# Side-chain replacements in a minibinder against a DUF1036 domain-containing protein

Our target is a DUF1036 domain-containing protein.

Target sequence: MGLTISNRYSARVYVAIGFSDDSCPNNTGPHIMGWWGIDPGGSALVYANDVNEYSPMWLYVAEAVDGVVWAGQHAAQVPNEAFNRCWSPGISGGYARGFRELYVGDNEDYTLTLTR

Starting minibinder: GVLVALLTRKEAKELLKGKDSVVVLAPVERDDGRVIEAPVEITNVGKVYNAFARDEDDRPVSFQFKD

Predicted starting complex, target first:
Amino acid sequence: MGLTISNRYSARVYVAIGFSDDSCPNNTGPHIMGWWGIDPGGSALVYANDVNEYSPMWLYVAEAVDGVVWAGQHAAQVPNEAFNRCWSPGISGGYARGFRELYVGDNEDYTLTLTR
Amino acid sequence: GVLVALLTRKEAKELLKGKDSVVVLAPVERDDGRVIEAPVEITNVGKVYNAFARDEDDRPVSFQFKD
């Protein structure tokens, strides 16, 4: 079980994710983690548990070294360096990224494939 | 590839000893398969463990655990 990100794009991609986690206090945002660097053709296991443990709705953003991004409408400031934390206002460092929604359905495993 | 810290999640939990984070010197596997000893920051939130180390460009990034 787990969430795997597969890079089928032609450049290295850095990925951050967000998800509901009962370990994050009420009134904080989702659990956020990043950045995994994934070379073309590679994959990373970014979450090792049941992807439906809390909610089938996930957030992600991906940024290729050539400037291509997989981004969406859920703005959140996240650090530029590695992080593993509950989101909160006032995160230092970095800038706002637009996260995309990812719905994993009823699955315990999910693979998100990044393509052009 | 992907960058791998050659630690299991069980080992990471044992090294943390109940703290939120710890830095240890641990083997990491680079994209080309080479293994080097590097500072690895192990972190925990809830049931989720993550490993941070520097990549080839000296950027702090997440590494995958061995398991």

Every structure and binding outcome here comes from a model, and none is measured.

## Lys17→Glu + Asp31→Pro + Ser62→Pro

Our first step, Lys17→Glu + Asp31→Pro + Ser62→Pro, is a large predicted regression from the starting design, which remains the baseline. Binder Lys17 has no stable contact with the target, while Asp31 forms a salt bridge with target Arg12 and lies near target Asp39. Binder Ser62, in the fourth strand, hydrogen-bonds to the backbone of target Gly34, pairs its backbone with Trp35 and rests against Trp36.

The variant cannot be placed reliably. Proline lacks the amide hydrogen used in strand pairing, so we might suspect position 62, but this step cannot separate the replacements.

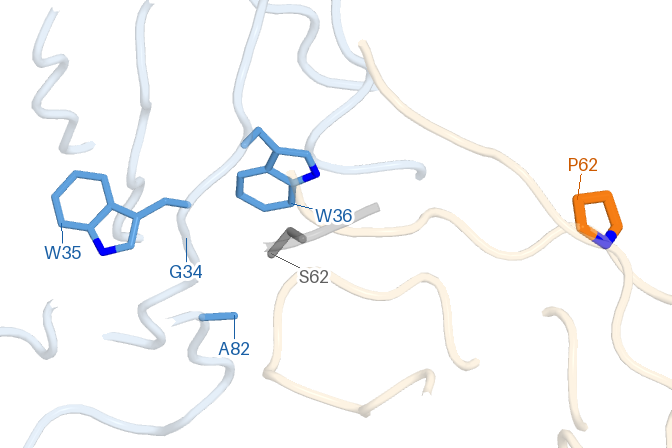
Ser62→Pro laid onto the baseline pose, with the old side chain gray, the new one orange, and target Gly34, Trp35, Trp36 and Ala82 blue. Here and below, any dashes link polar atoms that lie close in one sampled model; the text follows the consensus of the predictions, so the two can differ.

## Phe52→Arg

The predicted effect of Phe52→Arg on binding, judged against the baseline, is a large reduction. Phe52, in the binder's third strand, lies against target Ala82, Phe83 and Asn84. With arginine, no dependable complex emerges. A long, charged side chain may fit poorly where the ring sits, so Phe52 stays.

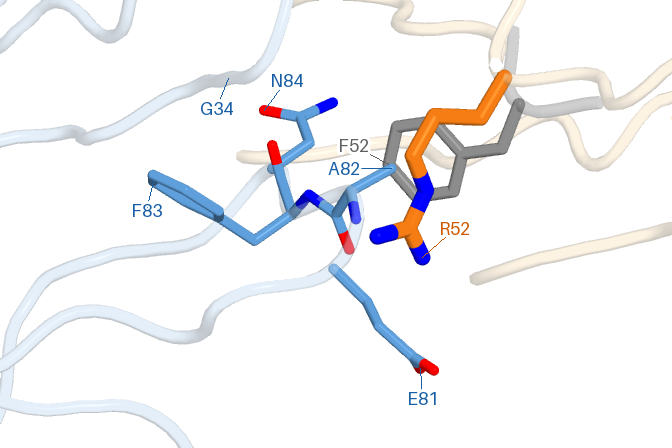
Phe52→Arg laid onto the baseline pose, near target Ala82, Phe83 and Asn84.

## Gln64→Lys

Adding Gln64→Lys to the binder is expected to make binding much weaker. From a binder loop, Gln64 hydrogen-bonds to the backbone of target Leu45. The variant's position is uncertain, but lysine plausibly pays a price for bringing a charge to a spot served by a neutral amide. We keep glutamine.

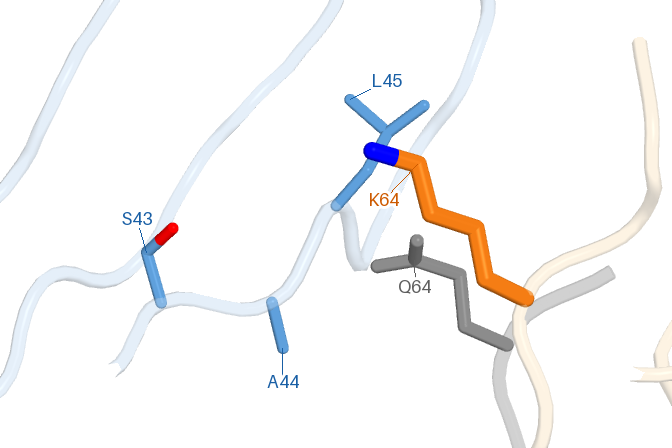
Gln64→Lys overlaid on the baseline pose, with target Ser43, Ala44 and Leu45.

## Arg59→Leu

The Arg59→Leu replacement sharply reduces predicted affinity for the target. Arg59, in the binder's fourth strand, leans on target Tyr14 and hydrogen-bonds to the backbone of target Asn80. Leucine offers a nonpolar surface but no side-chain hydrogen bond, which may be why the model cannot settle on a complex. The baseline stands.

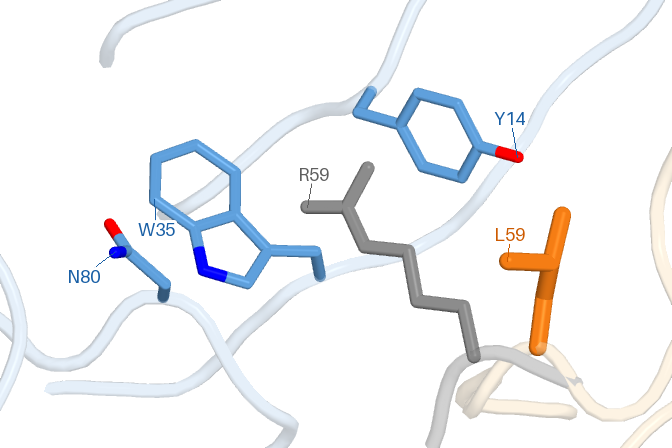
Arg59→Leu laid onto the baseline pose, beside target Tyr14, Trp35 and Asn80.

## Lys13→Glu

For the modelled complex, Lys13→Glu is a strongly affinity-reducing change. Lys13, in the binder's first helix, makes no lasting contact with the target, and the variant has no trustworthy placement. The contacts do not explain this result, and we retain lysine.

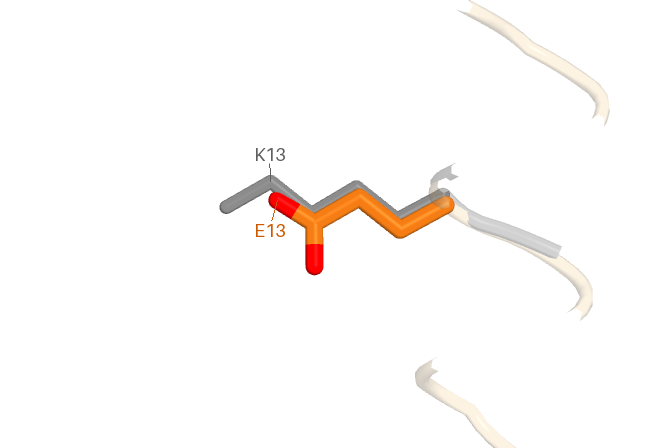
Lys13→Glu laid onto the baseline pose, with no target residue near enough to draw.

## Asp31→Arg + Ser62→Ile + Phe63→Thr

Next comes Asp31→Arg + Ser62→Ile + Phe63→Thr, a predicted regression from the baseline. With no convincing pose, we can only reason from the old contacts. Binder position 31 now carries the same charge as its former partner, target Arg12. Isoleucine at 62 has no hydroxyl to offer target Gly34, and threonine replaces a loop phenylalanine that only grazes target Trp36. Any of these could contribute, and none is carried forward.

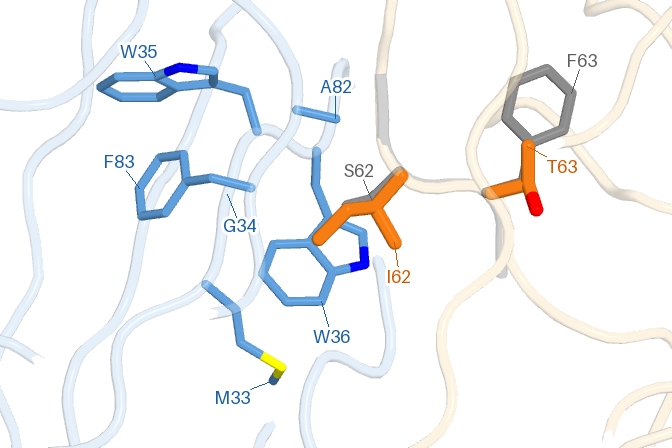
Ser62→Ile + Phe63→Thr, with target residues including Gly34, Trp35 and Trp36.

## Thr43→Tyr

Judged against the baseline, the computed effect of Thr43→Tyr is a reduction in binding. Thr43, in the binder's second strand, hydrogen-bonds to target Asn84. Tyrosine also has a hydroxyl, but holds it much farther out, probably too far for the same bond. The variant's geometry is unresolved, and threonine stays.

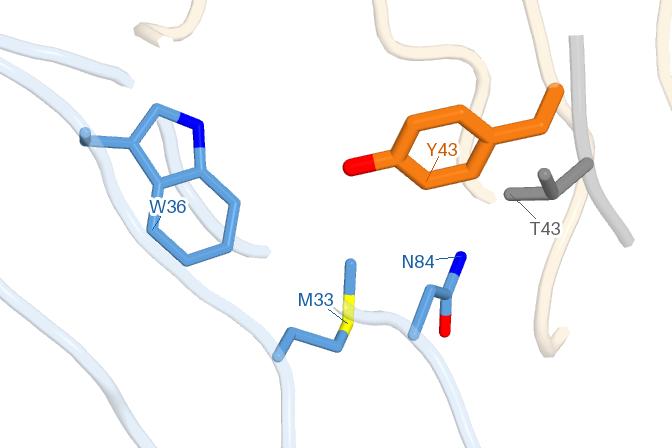
Thr43→Tyr beside target Met33, Trp36 and Asn84.

## Arg59→Asn

Putting Arg59→Asn into the binder should, by prediction, make binding weaker. We get no reliable view of the new contacts. Asparagine can donate hydrogen bonds, but may be too short both to cover target Tyr14 and to reach target Asn80. Taken with leucine, this suggests that arginine's length and polar tip both matter, and we keep it.

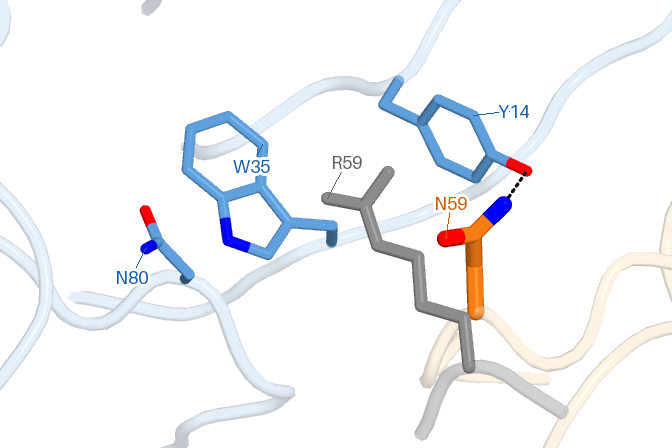
Arg59→Asn with target Tyr14, Trp35 and Asn80.

## Gln64→Ser

The Gln64→Ser replacement reduces modelled affinity for the target. Again the placement is uncertain. Serine is neutral and polar, but probably falls short of the backbone of target Leu45. Since lysine also loses here, the position seems to favor reach without charge. The baseline is unchanged.

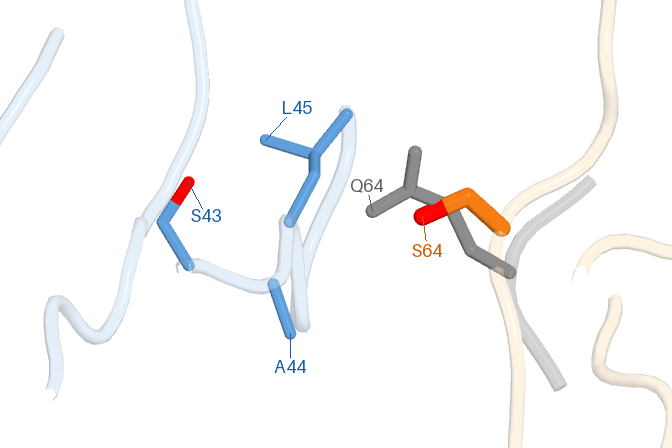
Gln64→Ser near target Ser43, Ala44 and Leu45.

## Phe63→Leu

For the binder in complex with the target, Phe63→Leu is predicted to be a strongly affinity-enhancing change. Yet leucine, like phenylalanine, only brushes target Trp36. The differences appear elsewhere: binder Val45 gains contact with target Arg85, binder Asp55 gains a salt bridge to target Arg12, and binder Pro60 loses its backbone hydrogen bond with target Ala82.

Perhaps the smaller side chain lets the binder settle differently, making the benefit indirect. This variant becomes the baseline.

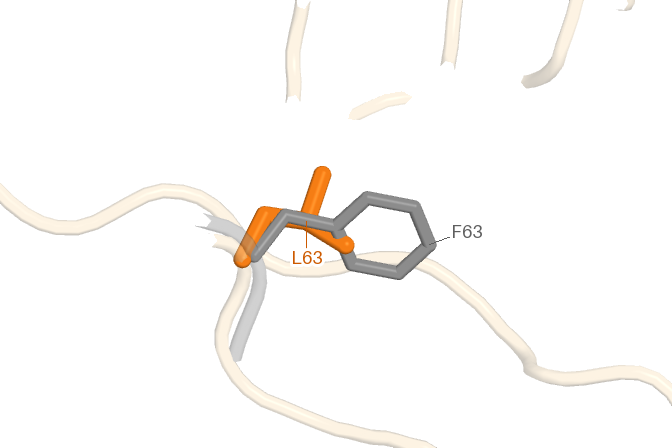
Phe63→Leu, with no target residue close enough to show.

## Asp31→Pro

Now take Asp31→Pro, a predicted improvement on the baseline. In this background, binder Asp31 no longer has its salt bridge to target Arg12, but still sits near the negative charge of target Asp39. Proline makes only slight contact with Asp39 and plausibly relieves the repulsion. We carry it forward.

This also points to the other replacements as the trouble in our first step, although the baseline differs.

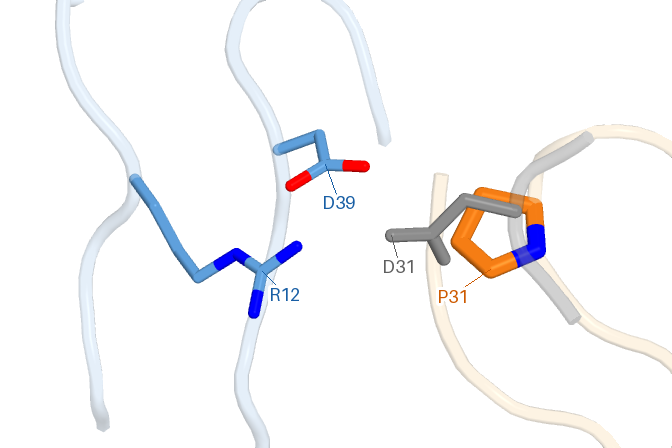
Asp31→Pro with target Arg12 and Asp39.

## Phe52→Ser

The effect of Phe52→Ser on predicted binding is a reduction from the baseline. Where the ring covers target Ala82, Phe83 and Asn84, serine scarcely reaches Ala82. Binder Val45 also loses contact with target Arg85, and binder Val48 with target Tyr47.

There are gains: the backbone of binder Val45 bonds to target Ser23, binder Pro60 regains its backbone bond with target Ala82, and binder Gln64 meets target Ala44. Apparently these do not repay the lost packing, and we set this variant aside.

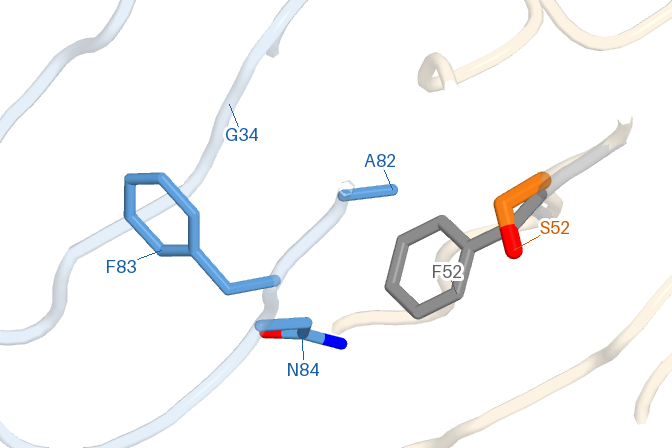
Phe52→Ser beside target Gly34, Ala82, Phe83 and Asn84.

## Phe52→Ser + Asp55→Asn + Pro60→Arg

Adding Phe52→Ser + Asp55→Asn + Pro60→Arg is expected to make binding tighter. Binder Ser52 again just skims target Ala82. In the same strand, Asn55 keeps the hydrogen bond to target Tyr14 but gives up the salt bridge to target Arg12. In the fourth strand, binder Arg60 lies against target Glu81, as proline does, and adds a backbone hydrogen bond with target Ala82.

Elsewhere, binder Arg59 recovers its bond to the backbone of target Asn80, while salt bridges disappear between binder Lys47 and target Glu53 and between binder Asp57 and target Arg12. Because serine alone loses on this same baseline, one or both companions presumably compensate, perhaps through better backbone pairing. All three enter the baseline.

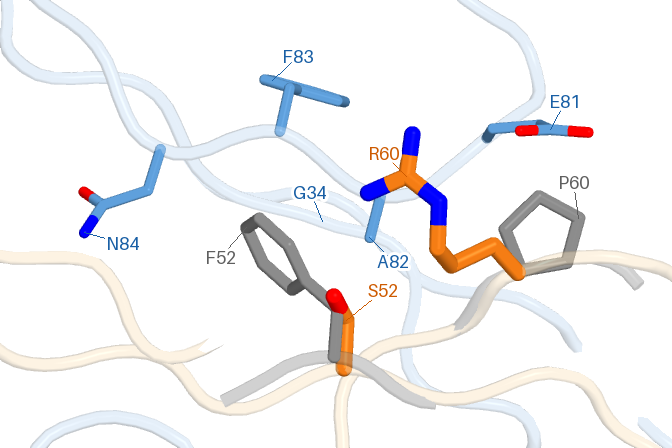
Pro60→Arg + Phe52→Ser near target Glu81, Ala82, Phe83 and Asn84.

## Val2→Tyr + Glu56→Lys + Leu63→Ile

Together, Val2→Tyr + Glu56→Lys + Leu63→Ile greatly reduce computed affinity. All sit in binder loops: Val2 rests on target Ala44, Glu56 forms a salt bridge with target Arg12, and Leu63 lightly meets target Trp36. The variant has no clear pose. Lysine could repel Arg12, tyrosine could crowd Ala44, and isoleucine's branching could disturb its loop. We cannot apportion the loss, and keep none of them.

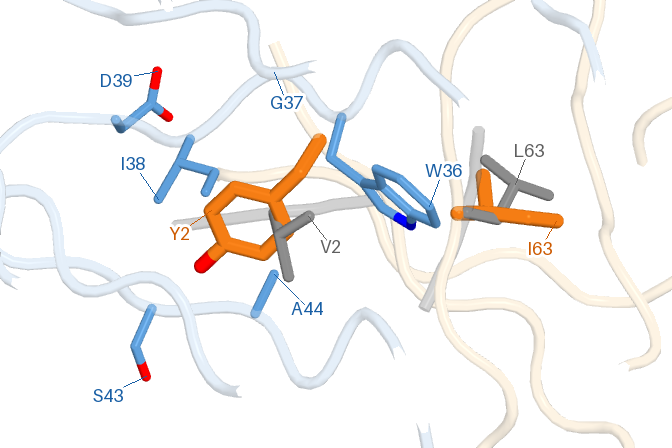
Val2→Tyr + Leu63→Ile laid onto the baseline pose, near target Trp36, Asp39 and Ala44.

## Gly46→Ser

In the predicted complex, Gly46→Ser is a strongly affinity-reducing change. Binder Gly46 sits in a loop in marginal contact with target Ser23, and the serine variant cannot be positioned with confidence. So slight a contact explains little. The loop may need glycine's backbone freedom or small size, and glycine stays.

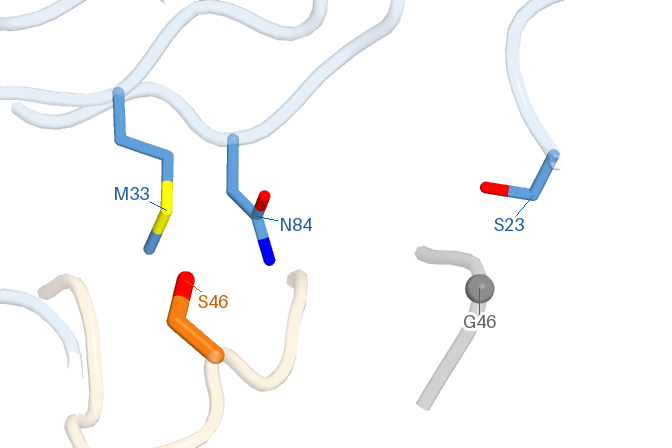
Gly46→Ser overlaid on the baseline pose, with target Ser23, Met33 and Asn84.

## Thr43→His + Val45→Asn + Ser52→Ile

With Thr43→His + Val45→Asn + Ser52→Ile, we have a large predicted regression from the baseline. Binder His43 loses threonine's hydrogen bond to target Asn84 and finds no stable substitute. In the same strand, Asn45 preserves valine's contacts with target His31 and Asn84 and adds a bond to the Asn84 backbone. Binder Ile52 sits more fully against target Ala82.

Meanwhile, binder Val48 loses its backbone hydrogen bond to target Asn84, and binder Arg59 is no longer near the like charge of target Arg97. Disturbed bonding around Asn84 may outweigh the apparent gains, though no replacement is isolated. The baseline holds.

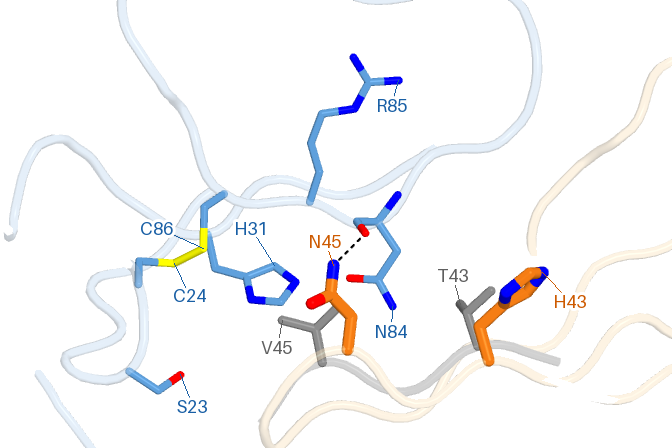
Val45→Asn + Thr43→His, with target residues including His31, Asn84 and Arg85.

## Ser52→Ala + Asp58→Leu + Asp67→Ser

The modelled effect of Ser52→Ala + Asp58→Leu + Asp67→Ser is a large reduction in binding. In the baseline, these binder positions make only glancing contact with target Ala82, Glu81 and Leu45, respectively, and none of the new residues holds a contact. The binder shifts, parting its Val2 from target Ala44, its Glu56 from target Arg12 and its Arg59 from target Arg97. Such faint original contacts do not explain the movement. We stay with the baseline.

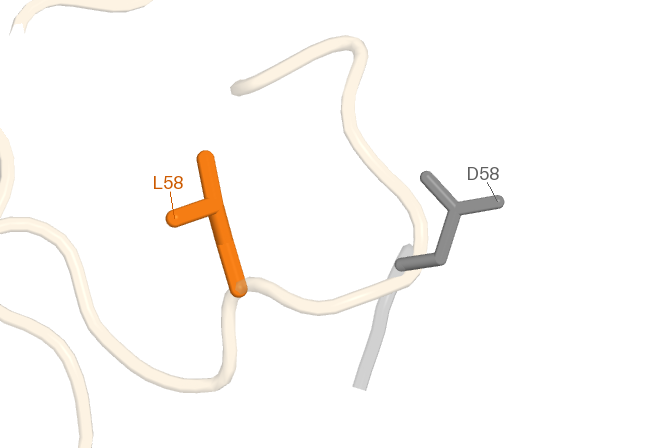
Asp58→Leu, with the old binder laid onto the new pose and no target residue near enough to draw.

## Ser62→Val

Introducing Ser62→Val is predicted to make binding much weaker. Serine's hydrogen bonds with target Gly34 and Trp35 vanish, along with its packing against Trp36, and valine finds no lasting partner. The pose moves, separating binder Arg9 from target Ala48 and binder Arg60 from target Glu81.

This step isolates position 62, and suggests that a small side chain with a hydroxyl suits this close approach to the target's backbone. The losses in combinations containing proline or isoleucine here fit that reading. We keep serine.

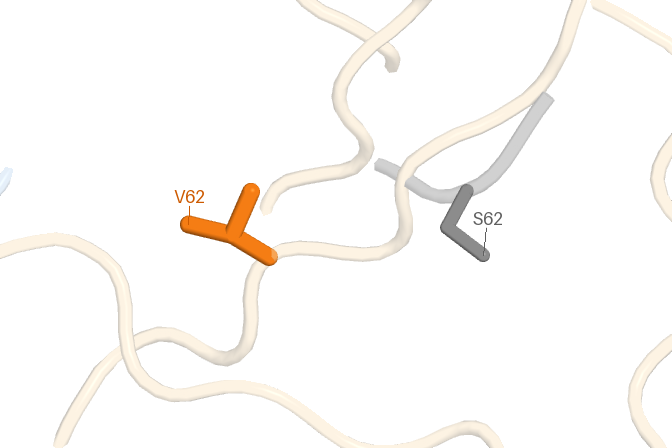
Ser62→Val, with the old binder overlaid on the new pose and no target residue within drawing range.

## Asp31→Pro + Phe52→Ser + Asp55→Asn + Pro60→Arg + Phe63→Leu

The best design of the series carries these five replacements. Its interface is modelled with confidence, and its predicted binding is far better than that of the start.

Final sequence: GVLVALLTRKEAKELLKGKDSVVVLAPVERPDGRVIEAPVEITNVGKVYNASARNEDDRRVSLQFKD

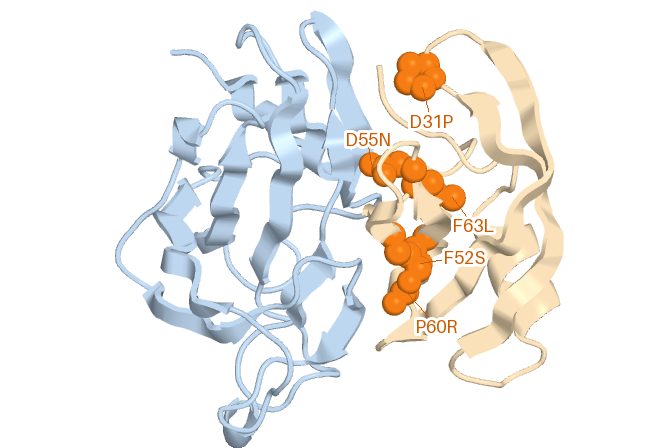
The whole final complex, with the target pale blue, the binder pale orange and the side chains that differ from the start as orange spheres.

So what does this target want from a binder? The predictions favor a fourth strand and adjoining loop that hydrogen-bond to the target's backbone. That means a small serine at binder position 62 for target Gly34 and Trp35, a long arginine at 59 for target Asn80, and a neutral glutamine at 64 for target Leu45. Binder Asn55, Arg59 and Val61 gather around target Tyr14, while binder Arg60 meets target Glu81 and Ala82.

Around target His31, Met33 and Asn84, the favored design uses compact binder residues: polar Thr43 and Asn50 and nonpolar Val45 and Val48, with Gly46 in the loop. Its salt bridges join binder Glu56 to target Arg12 and binder Arg54 to target Glu81. The predictions also prefer leucine to phenylalanine at binder position 63, and uncharged proline at 31, beside target Asp39. Binder Ser52 is favored only in the company of Asn55 and Arg60.

They argue against valine at binder position 62, shorter side chains at 59, lysine or serine at 64, a bulky ring at 43 and arginine at 52. They also counsel care with binder Lys13 and Gly46, where a residue with little or no target contact can still matter greatly to predicted binding.